Fitting a nanobody to a helix and strand of a Spo0A homolog

A site where a helix lies beside an exposed strand poses a mixed chemical problem: backbone groups need hydrogen-bond partners, nonpolar side chains need cover, and nearby charges need water or a countercharge. Here the site belonged to a clostridial stage 0 sporulation protein A (Spo0A) homolog, possibly a single domain of it, and the binder was a nanobody. All structures and binding effects were computed rather than measured.

Target sequence: MEIIICDDNLSERSLMVDYILKWASEKHLEIQINTCKDWMELAAALEGREWDIVIVSLDGVRGLDTASSAQPLSRRLIWISDLDFGVQAYRMCVSYFFMKPVSCQKMQRALECALKGQGTT

Starting nanobody: QVQLVESVGGLVQPGDSLRLSCAASGPEFSKHSVAWFRQVPGKEREFVSHISYTGSTKYADSVEGRFTISRDSAKRTVYLQMNTLAPEDTAAYYCAARISVGSTRLGPEDFQSWGQGTLVTVSS

Computed backbone of the complex, before any changes:
């Protein structure tokens, strides 16, 4: 399972990595996590190969712009923001959206919900 | 991204030992798994050894029993102890890193961060 995190906040990104590693170990999942800091790096990664989960955790309008651009290129997009973009996330059909701060419980819920998929026909 | 720097390699004789180190800088290194790869000119990079962020190890069949991978998290360094070196061990050695759980995919394409490489020559 291939996961990429786009976040330029190094402390926050480090915490997300910890939460995902713990979750994968508890679920006995084999995963790989890649990190990047901005849309330019994320776009290059999305072009280079397929990802099971794409996480965008950039603040403000940069996060909105990056999530909007990544959504059509992603199997499952998790969008994390400092602002309440819930309506935008709904309209974009992201796999999961939540507001910062990031916690282990929020991250685990997002991963589980994104992997179950949304039952739309 | 994590940045990796290998120690200086060297010229040694068959049967000698050599210890390579891979020093890391940058965020999240304590969460990275590290592998050593080697490349002979005109061939693809081949897997040598891997150590997970929790300390679990794996070796290519050609080096098992002769090489030992280890890590020192306090020094942010991974080591490759190479014993009983033979001419076929002559190659450029690279350390590579990724954040992962599991060790079933160990190809060069599965790693995002690479050192510049260091030459090890085992003369006859």
């Amino acid at each position: 399972m291939e996961i990429i995190i786009c976040d330029d906040n190094l402390s926050e990104r480090s915490l997300m990595v910890d939460y995902i590693l713990k979750w994968a170990s508890e679920k006995h999942l084999e995963i790989q996590i890649n990190t990047c800091k901005d849309w330019m790096e994320l776009a290059a990664a999305l072009e280079g190969r397929e990802w099971d989960i794409v996480i965008v955790s950039l603040d403000g309008v940069r996060g909105l712009d990056t999530a909007s651009s990544a959504q059509p290129l992603s199997r499952r997009l998790i969008w994390i923001s400092d602002l309440d973009f819930g309506v935008q996330a709904y309209r974009m059909c992201v796999s999961y959206f939540f507001m910062k701060p990031v916690s282990c419980q929020k991250m685990q819920r997002a991963l589980e919900c994104a992997l179950k998929g949304q039952g739309t026909t | 991204q994590v940045q990796l720097v290998e120690s200086v390699g060297g010229l040694v004789q068959p049967g000698d030992s050599l210890r390579l180190s891979c020093a890391a800088s940058g965020p999240e290194f304590s969460k990275h798994s590290v592998a050593w790869f080697r490349q002979v000119p005109g061939k693809e990079r081949e897997f040598v050894s891997h150590i997970s962020y929790t300390g679990s190890t794996k070796y290519a069949d050609s080096v098992e029993g002769r090489f030992t991978i280890s890590r020192d998290s306090a020094k942010r360094t991974v080591y490759l102890q190479m014993n009983t070196l033979a001419p076929e061990d002559t190659a450029a050695y690279y350390c590579a890193a990724r954040i992962s759980v599991g060790s079933t995919r160990l190809g060069p394409e599965d790693f995002q961060s690479w050192g510049q490489g260091t030459l090890v020559t085992v003369s006859s």

Numbering ran sequentially along each chain, without an antibody scheme. In the starting model, the binder's CDR3 residues Ile99 and Val101 formed backbone hydrogen bonds with target strand residues Ile33 and Ile31. From CDR1, Glu28 and Lys31 formed salt bridges with target helix residues Arg13 and Asp18. Each mutant was made from the best design so far, called the baseline.

Mutant 1. Relative to the baseline, V101Y strengthened the predicted association with the target. Valine had rested against target Leu21 and Ile31. Tyrosine kept the backbone bond to Ile31 but reached Ala24, Ser25 and Leu29 instead, while binder Glu28 and Lys31 lost contact with target Ser14. The ring's reach may have helped in this setting, and the mutant became the baseline.

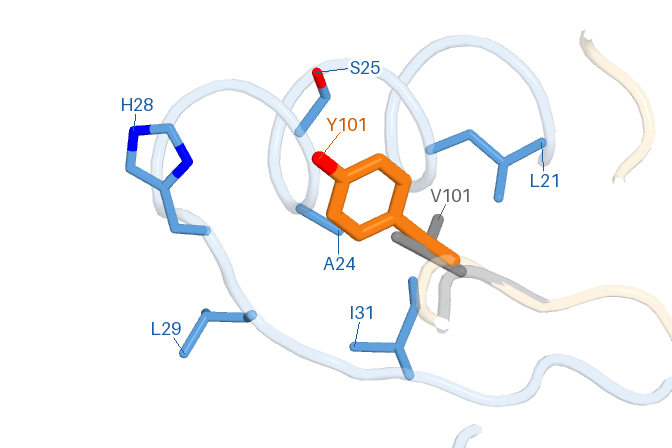
V101Y, with the old side chain gray, the new one orange, and target residues including Leu21, Ala24, Ser25 and Leu29 blue. The close-ups each come from a single predicted structure, whose polar contacts are dashed; some don't hold up in repeat predictions, and the text doesn't count them.

Mutant 2. The Y101M change seemed to hurt predicted binding. Methionine kept the backbone bond and touched target Leu21, Ala24, Ser25 and Ile31, though not Leu29, and binder Lys31 regained its hydrogen bond to target Ser14. These reasonable contacts did not explain the decline. Tyrosine stayed.

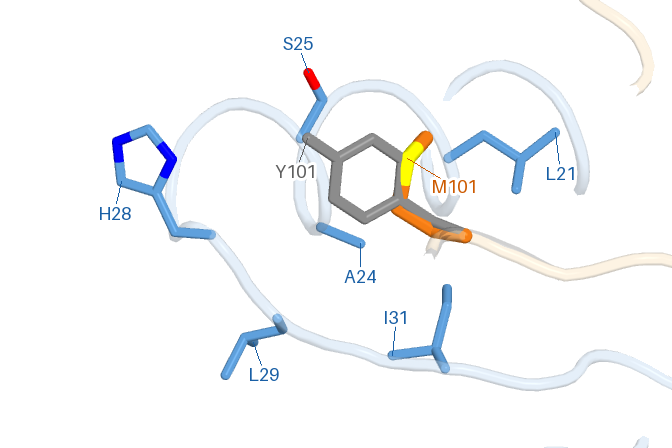
Y101M beside target Leu21, Ala24, Ser25 and Ile31.

Mutant 3. If E28Q was introduced, binding was expected to weaken greatly. Glutamine has nearly the shape of glutamate but lacks the charge that had paired with target Arg13. The mutant could not be placed reliably on the target, which suggested that this salt bridge helped anchor CDR1. Glutamate was retained.

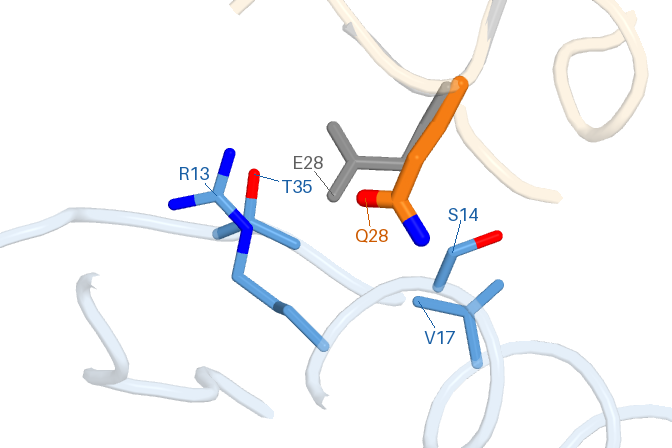
E28Q overlaid on the baseline's pose, near target Arg13, Ser14 and Thr35.

Mutant 4. E28I/Y53F/T104E appeared to impair predicted binding severely. In the baseline, binder Glu28 had paired with target Arg13, Tyr53 had touched target Leu21, and Thr104 had hydrogen-bonded to target Glu30. The mutant gave no dependable structure and was discarded. Losing the salt bridge and bringing an acid near Glu30 were both plausible causes, but could not be separated.

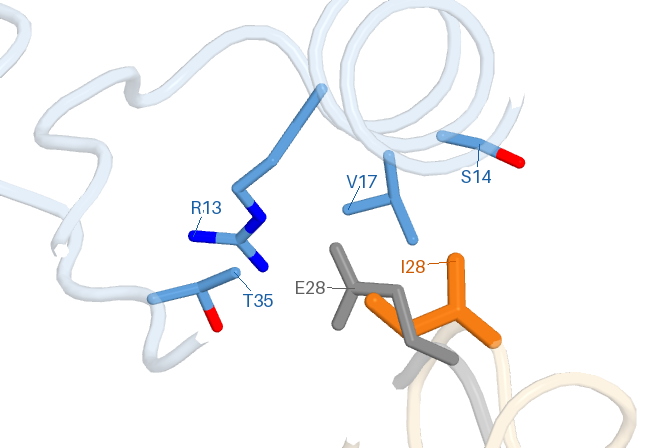
E28I near target Arg13, Ser14 and Val17.

Mutant 5. Compared with the baseline, Q112Y greatly weakened the modelled association. Glutamine had only grazed target Gln32, Asn34 and Arg49, whereas tyrosine lay against Asn34 and hydrogen-bonded to the Ile33 backbone. The added contacts left the loss unexplained, and the edit was dropped.

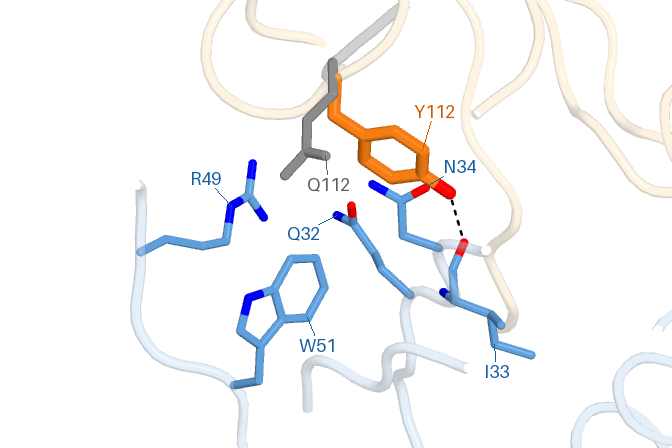
Q112Y among target Gln32, Ile33, Asn34 and Arg49.

Mutant 6. The K31F change seemed to help predicted binding. Lysine had touched target Val17 and paired with Asp18; phenylalanine spread across Ser14, Val17, Asp18 and Leu21. Binder Glu28 also regained contact with target Ser14, and Tyr101 gained a hydrogen bond to target Ser25. Covering this partly nonpolar helix face was probably worth more than the salt bridge, since charges pay a price for leaving water. This became the baseline.

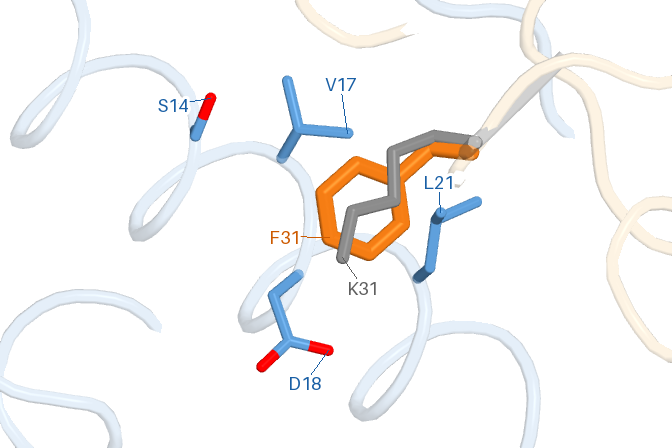
K31F against target Ser14, Val17, Asp18 and Leu21.

Mutant 7. With E28D/I99P/Q112R introduced, binding was predicted to weaken sharply. No trustworthy arrangement emerged, and the baseline stood. Aspartate shortened the side chain that had reached target Arg13, proline lacked a backbone NH for pairing with the strand at target Ile33, and arginine replaced a glutamine then bonded to target Gln32. Any of these could have contributed.

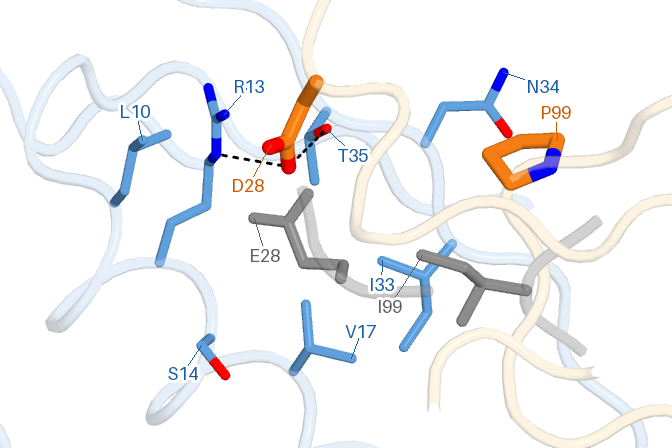
I99P and E28D near target Arg13, Val17 and Ile33.

Mutant 8. F31L/Y101F/G102V appeared to impair computed binding heavily. It removed the binder's Phe31 ring from the helix, deleted the hydroxyl bonded to target Ser25, and replaced a flexible glycine near target Glu30 with branched valine. The complex was too uncertain to interpret, so no single edit could be blamed. None was kept.

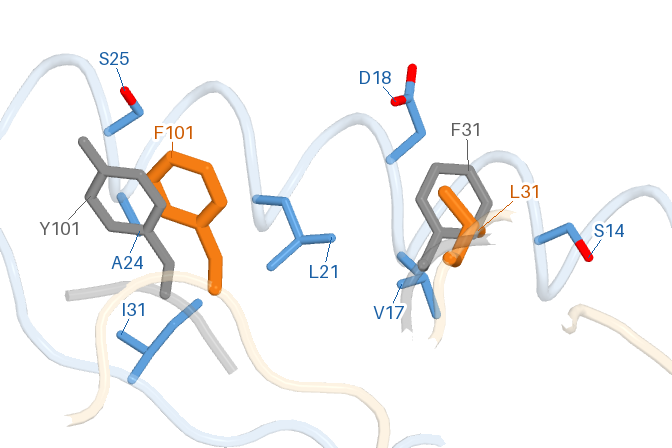
Y101F and F31L along target Val17, Leu21, Ala24 and Ser25.

Mutant 9. Relative to the baseline, Y53V did not appreciably alter the predicted association. Tyrosine in CDR2 had leaned on target Leu21, while valine found no lasting partner. Elsewhere, binder Pro27 and Gln112 picked up target Leu10 and Asn34, and Tyr101 lost its bond to target Ser25. The Tyr53 contact seemed dispensable, perhaps because other binder residues also covered Leu21. The baseline was unchanged.

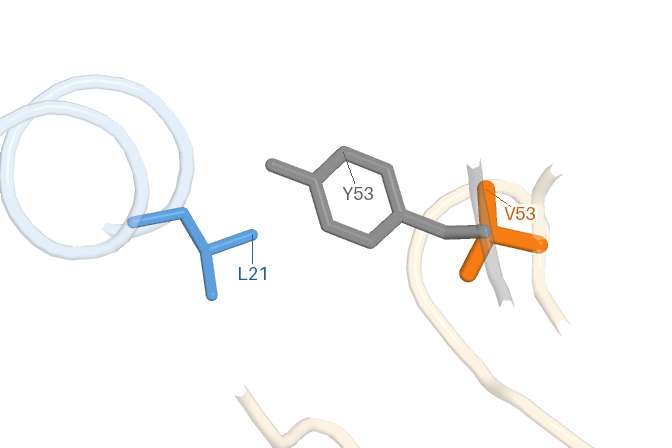
Y53V beside target Leu21.

Mutant 10. The Y101A change seemed to do almost nothing to predicted binding. Alanine gave up the contacts with target Ala24 and Ser25, keeping only the backbone bond to Ile31. With binder Phe31 present, the tyrosine ring was apparently unnecessary, although it remained in the baseline.

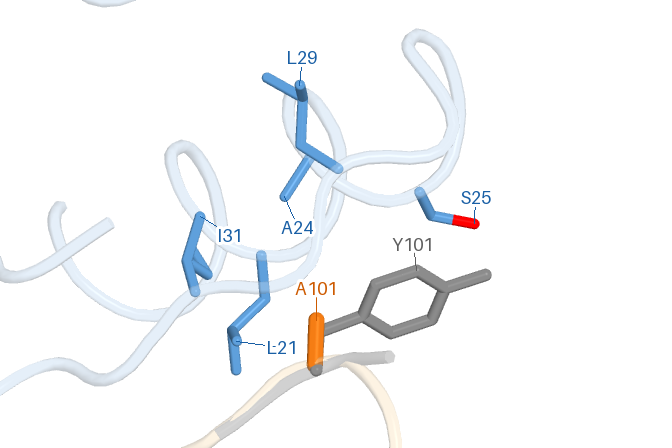
Y101A near target Ala24, Ser25 and Ile31.

Mutant 11. If Y101M/G102N/S103M was introduced, binding was expected to weaken. Methionine touched target Leu21, Ser25 and Ile31 without tyrosine's hydrogen bond to Ser25. Binder Asn102 took over hydrogen bonding to target Glu30 from Ser103, whose replacement made no stable contact. The result echoed the earlier methionine mutant, though the other edits could have shared the blame. All were dropped.

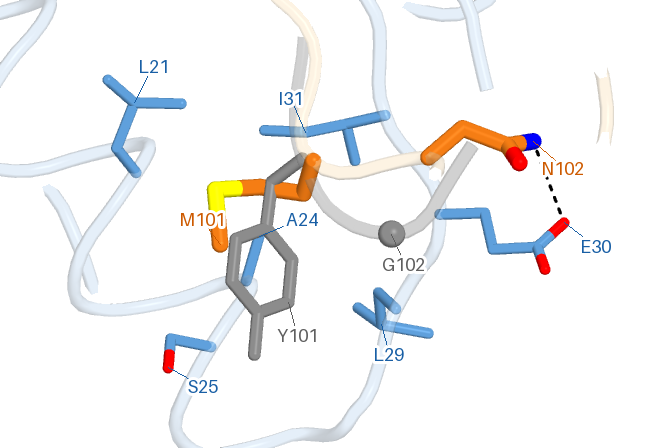
Y101M and G102N beside target Leu21, Ser25, Glu30 and Ile31.

Mutant 12. I99V appeared to impair modelled binding severely. Valine, only one carbon smaller, kept the backbone bond and the packing against target Leu21 and Ile33, but no longer reached Val17. Binder Tyr101 also lost its bond to target Ser25, while Pro27 gained contact with target Leu10. Isoleucine probably filled the nonpolar space between helix and strand more completely, and it stayed.

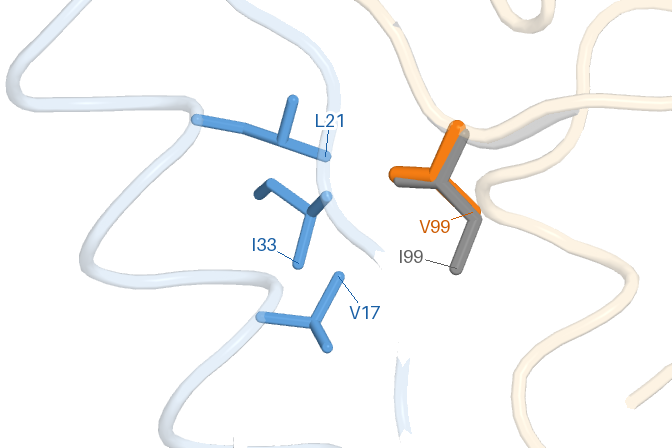
I99V among target Val17, Leu21 and Ile33.

Mutant 13. Against the baseline, H32Q/Y101V/L106Y strengthened the predicted association. Valine traded target Ala24 and Ser25 for Leu21 and Ile31, preserving the backbone bond. Binder Glu28 left target Ser14 and gained a hydrogen bond to Thr35. Binder positions 32 and 106 had no persistent target contact before or after, so any effect from them was presumably indirect. Credit could not be divided, and all three edits entered the baseline.

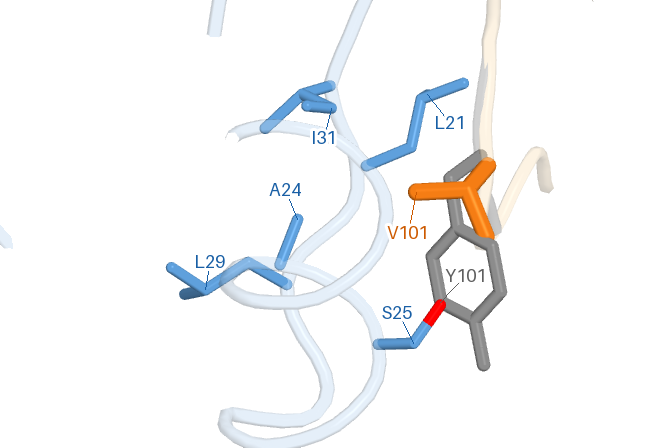
Y101V near target Leu21, Ala24, Ser25 and Ile31.

Mutant 14. The Y53D/S103R/D110Y change seemed to hurt predicted binding badly. Binder Tyr53 had touched target Leu21, Ser103 had brushed target Glu30, and Asp110 had made a backbone hydrogen bond with target Gln32. Placing a charge beside nonpolar Leu21 might have been costly, but without a credible model of the complex the cause remained open. The edits were discarded.

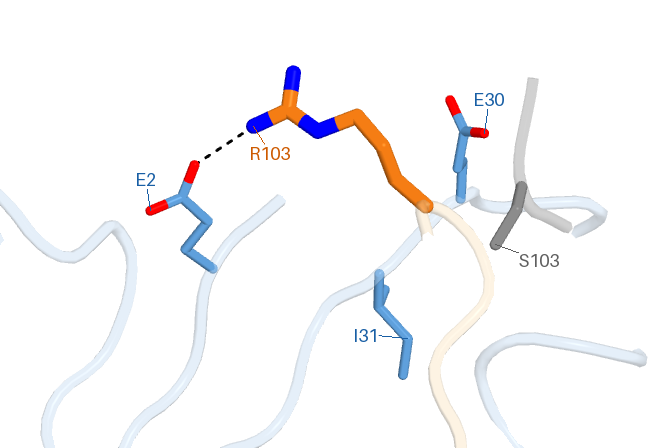
S103R near target Glu2, Glu30 and Ile31.

Mutant 15. With F31K introduced, binding was predicted to weaken. Lysine restored the salt bridge to target Asp18 and still touched Val17 and Leu21, but lost Ser14. This reversal supported the inference that the helix face suited a broad ring better than a flexible cation. Phenylalanine stayed.

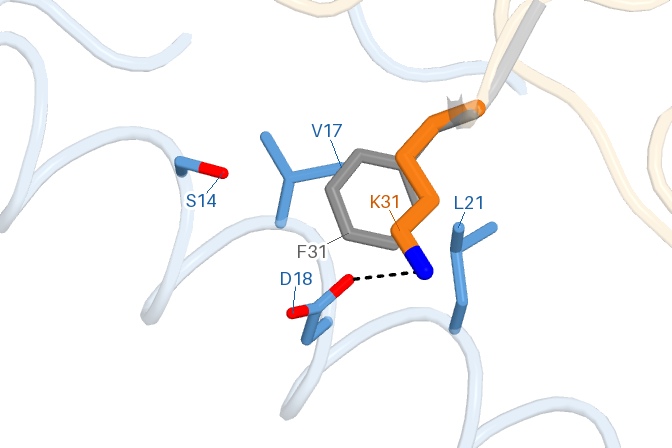
F31K against target Ser14, Val17, Asp18 and Leu21.

The best design overall was mutant 13, which had a confidently modelled interface and was predicted to bind far better than the start. Its net edits were K31F/H32Q/L106Y, because position 101 had returned to valine.

Final nanobody: QVQLVESVGGLVQPGDSLRLSCAASGPEFSFQSVAWFRQVPGKEREFVSHISYTGSTKYADSVEGRFTISRDSAKRTVYLQMNTLAPEDTAAYYCAARISVGSTRYGPEDFQSWGQGTLVTVSS

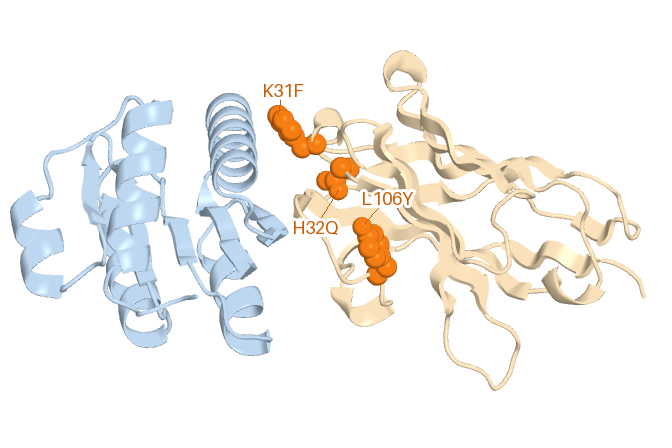
The final complex, with the target pale blue, the binder pale orange, and side chains that differ from the start as orange spheres.

The predictions favored a binder that held helix and strand together. On the helix, they preferred negatively charged Glu28 opposite target Arg13, and aromatic Phe31 across target Ser14, Val17, Asp18 and Leu21. At the strand, they favored the full nonpolar bulk of Ile99, with backbone bonds from binder positions 99 and 101 to target Ile33 and Ile31. Binder position 101 accepted valine, tyrosine or alanine depending on context, and position 53 tolerated valine. Binder Gln32 and Tyr106 were supported only together with Val101.

The changes to avoid, by these predictions, were neutralizing binder Glu28, shortening Ile99, and placing lysine at 31, methionine at 101 or tyrosine at 112. The last two looked well supplied with contacts, so additional contacts alone were a poor guide to what this target preferred.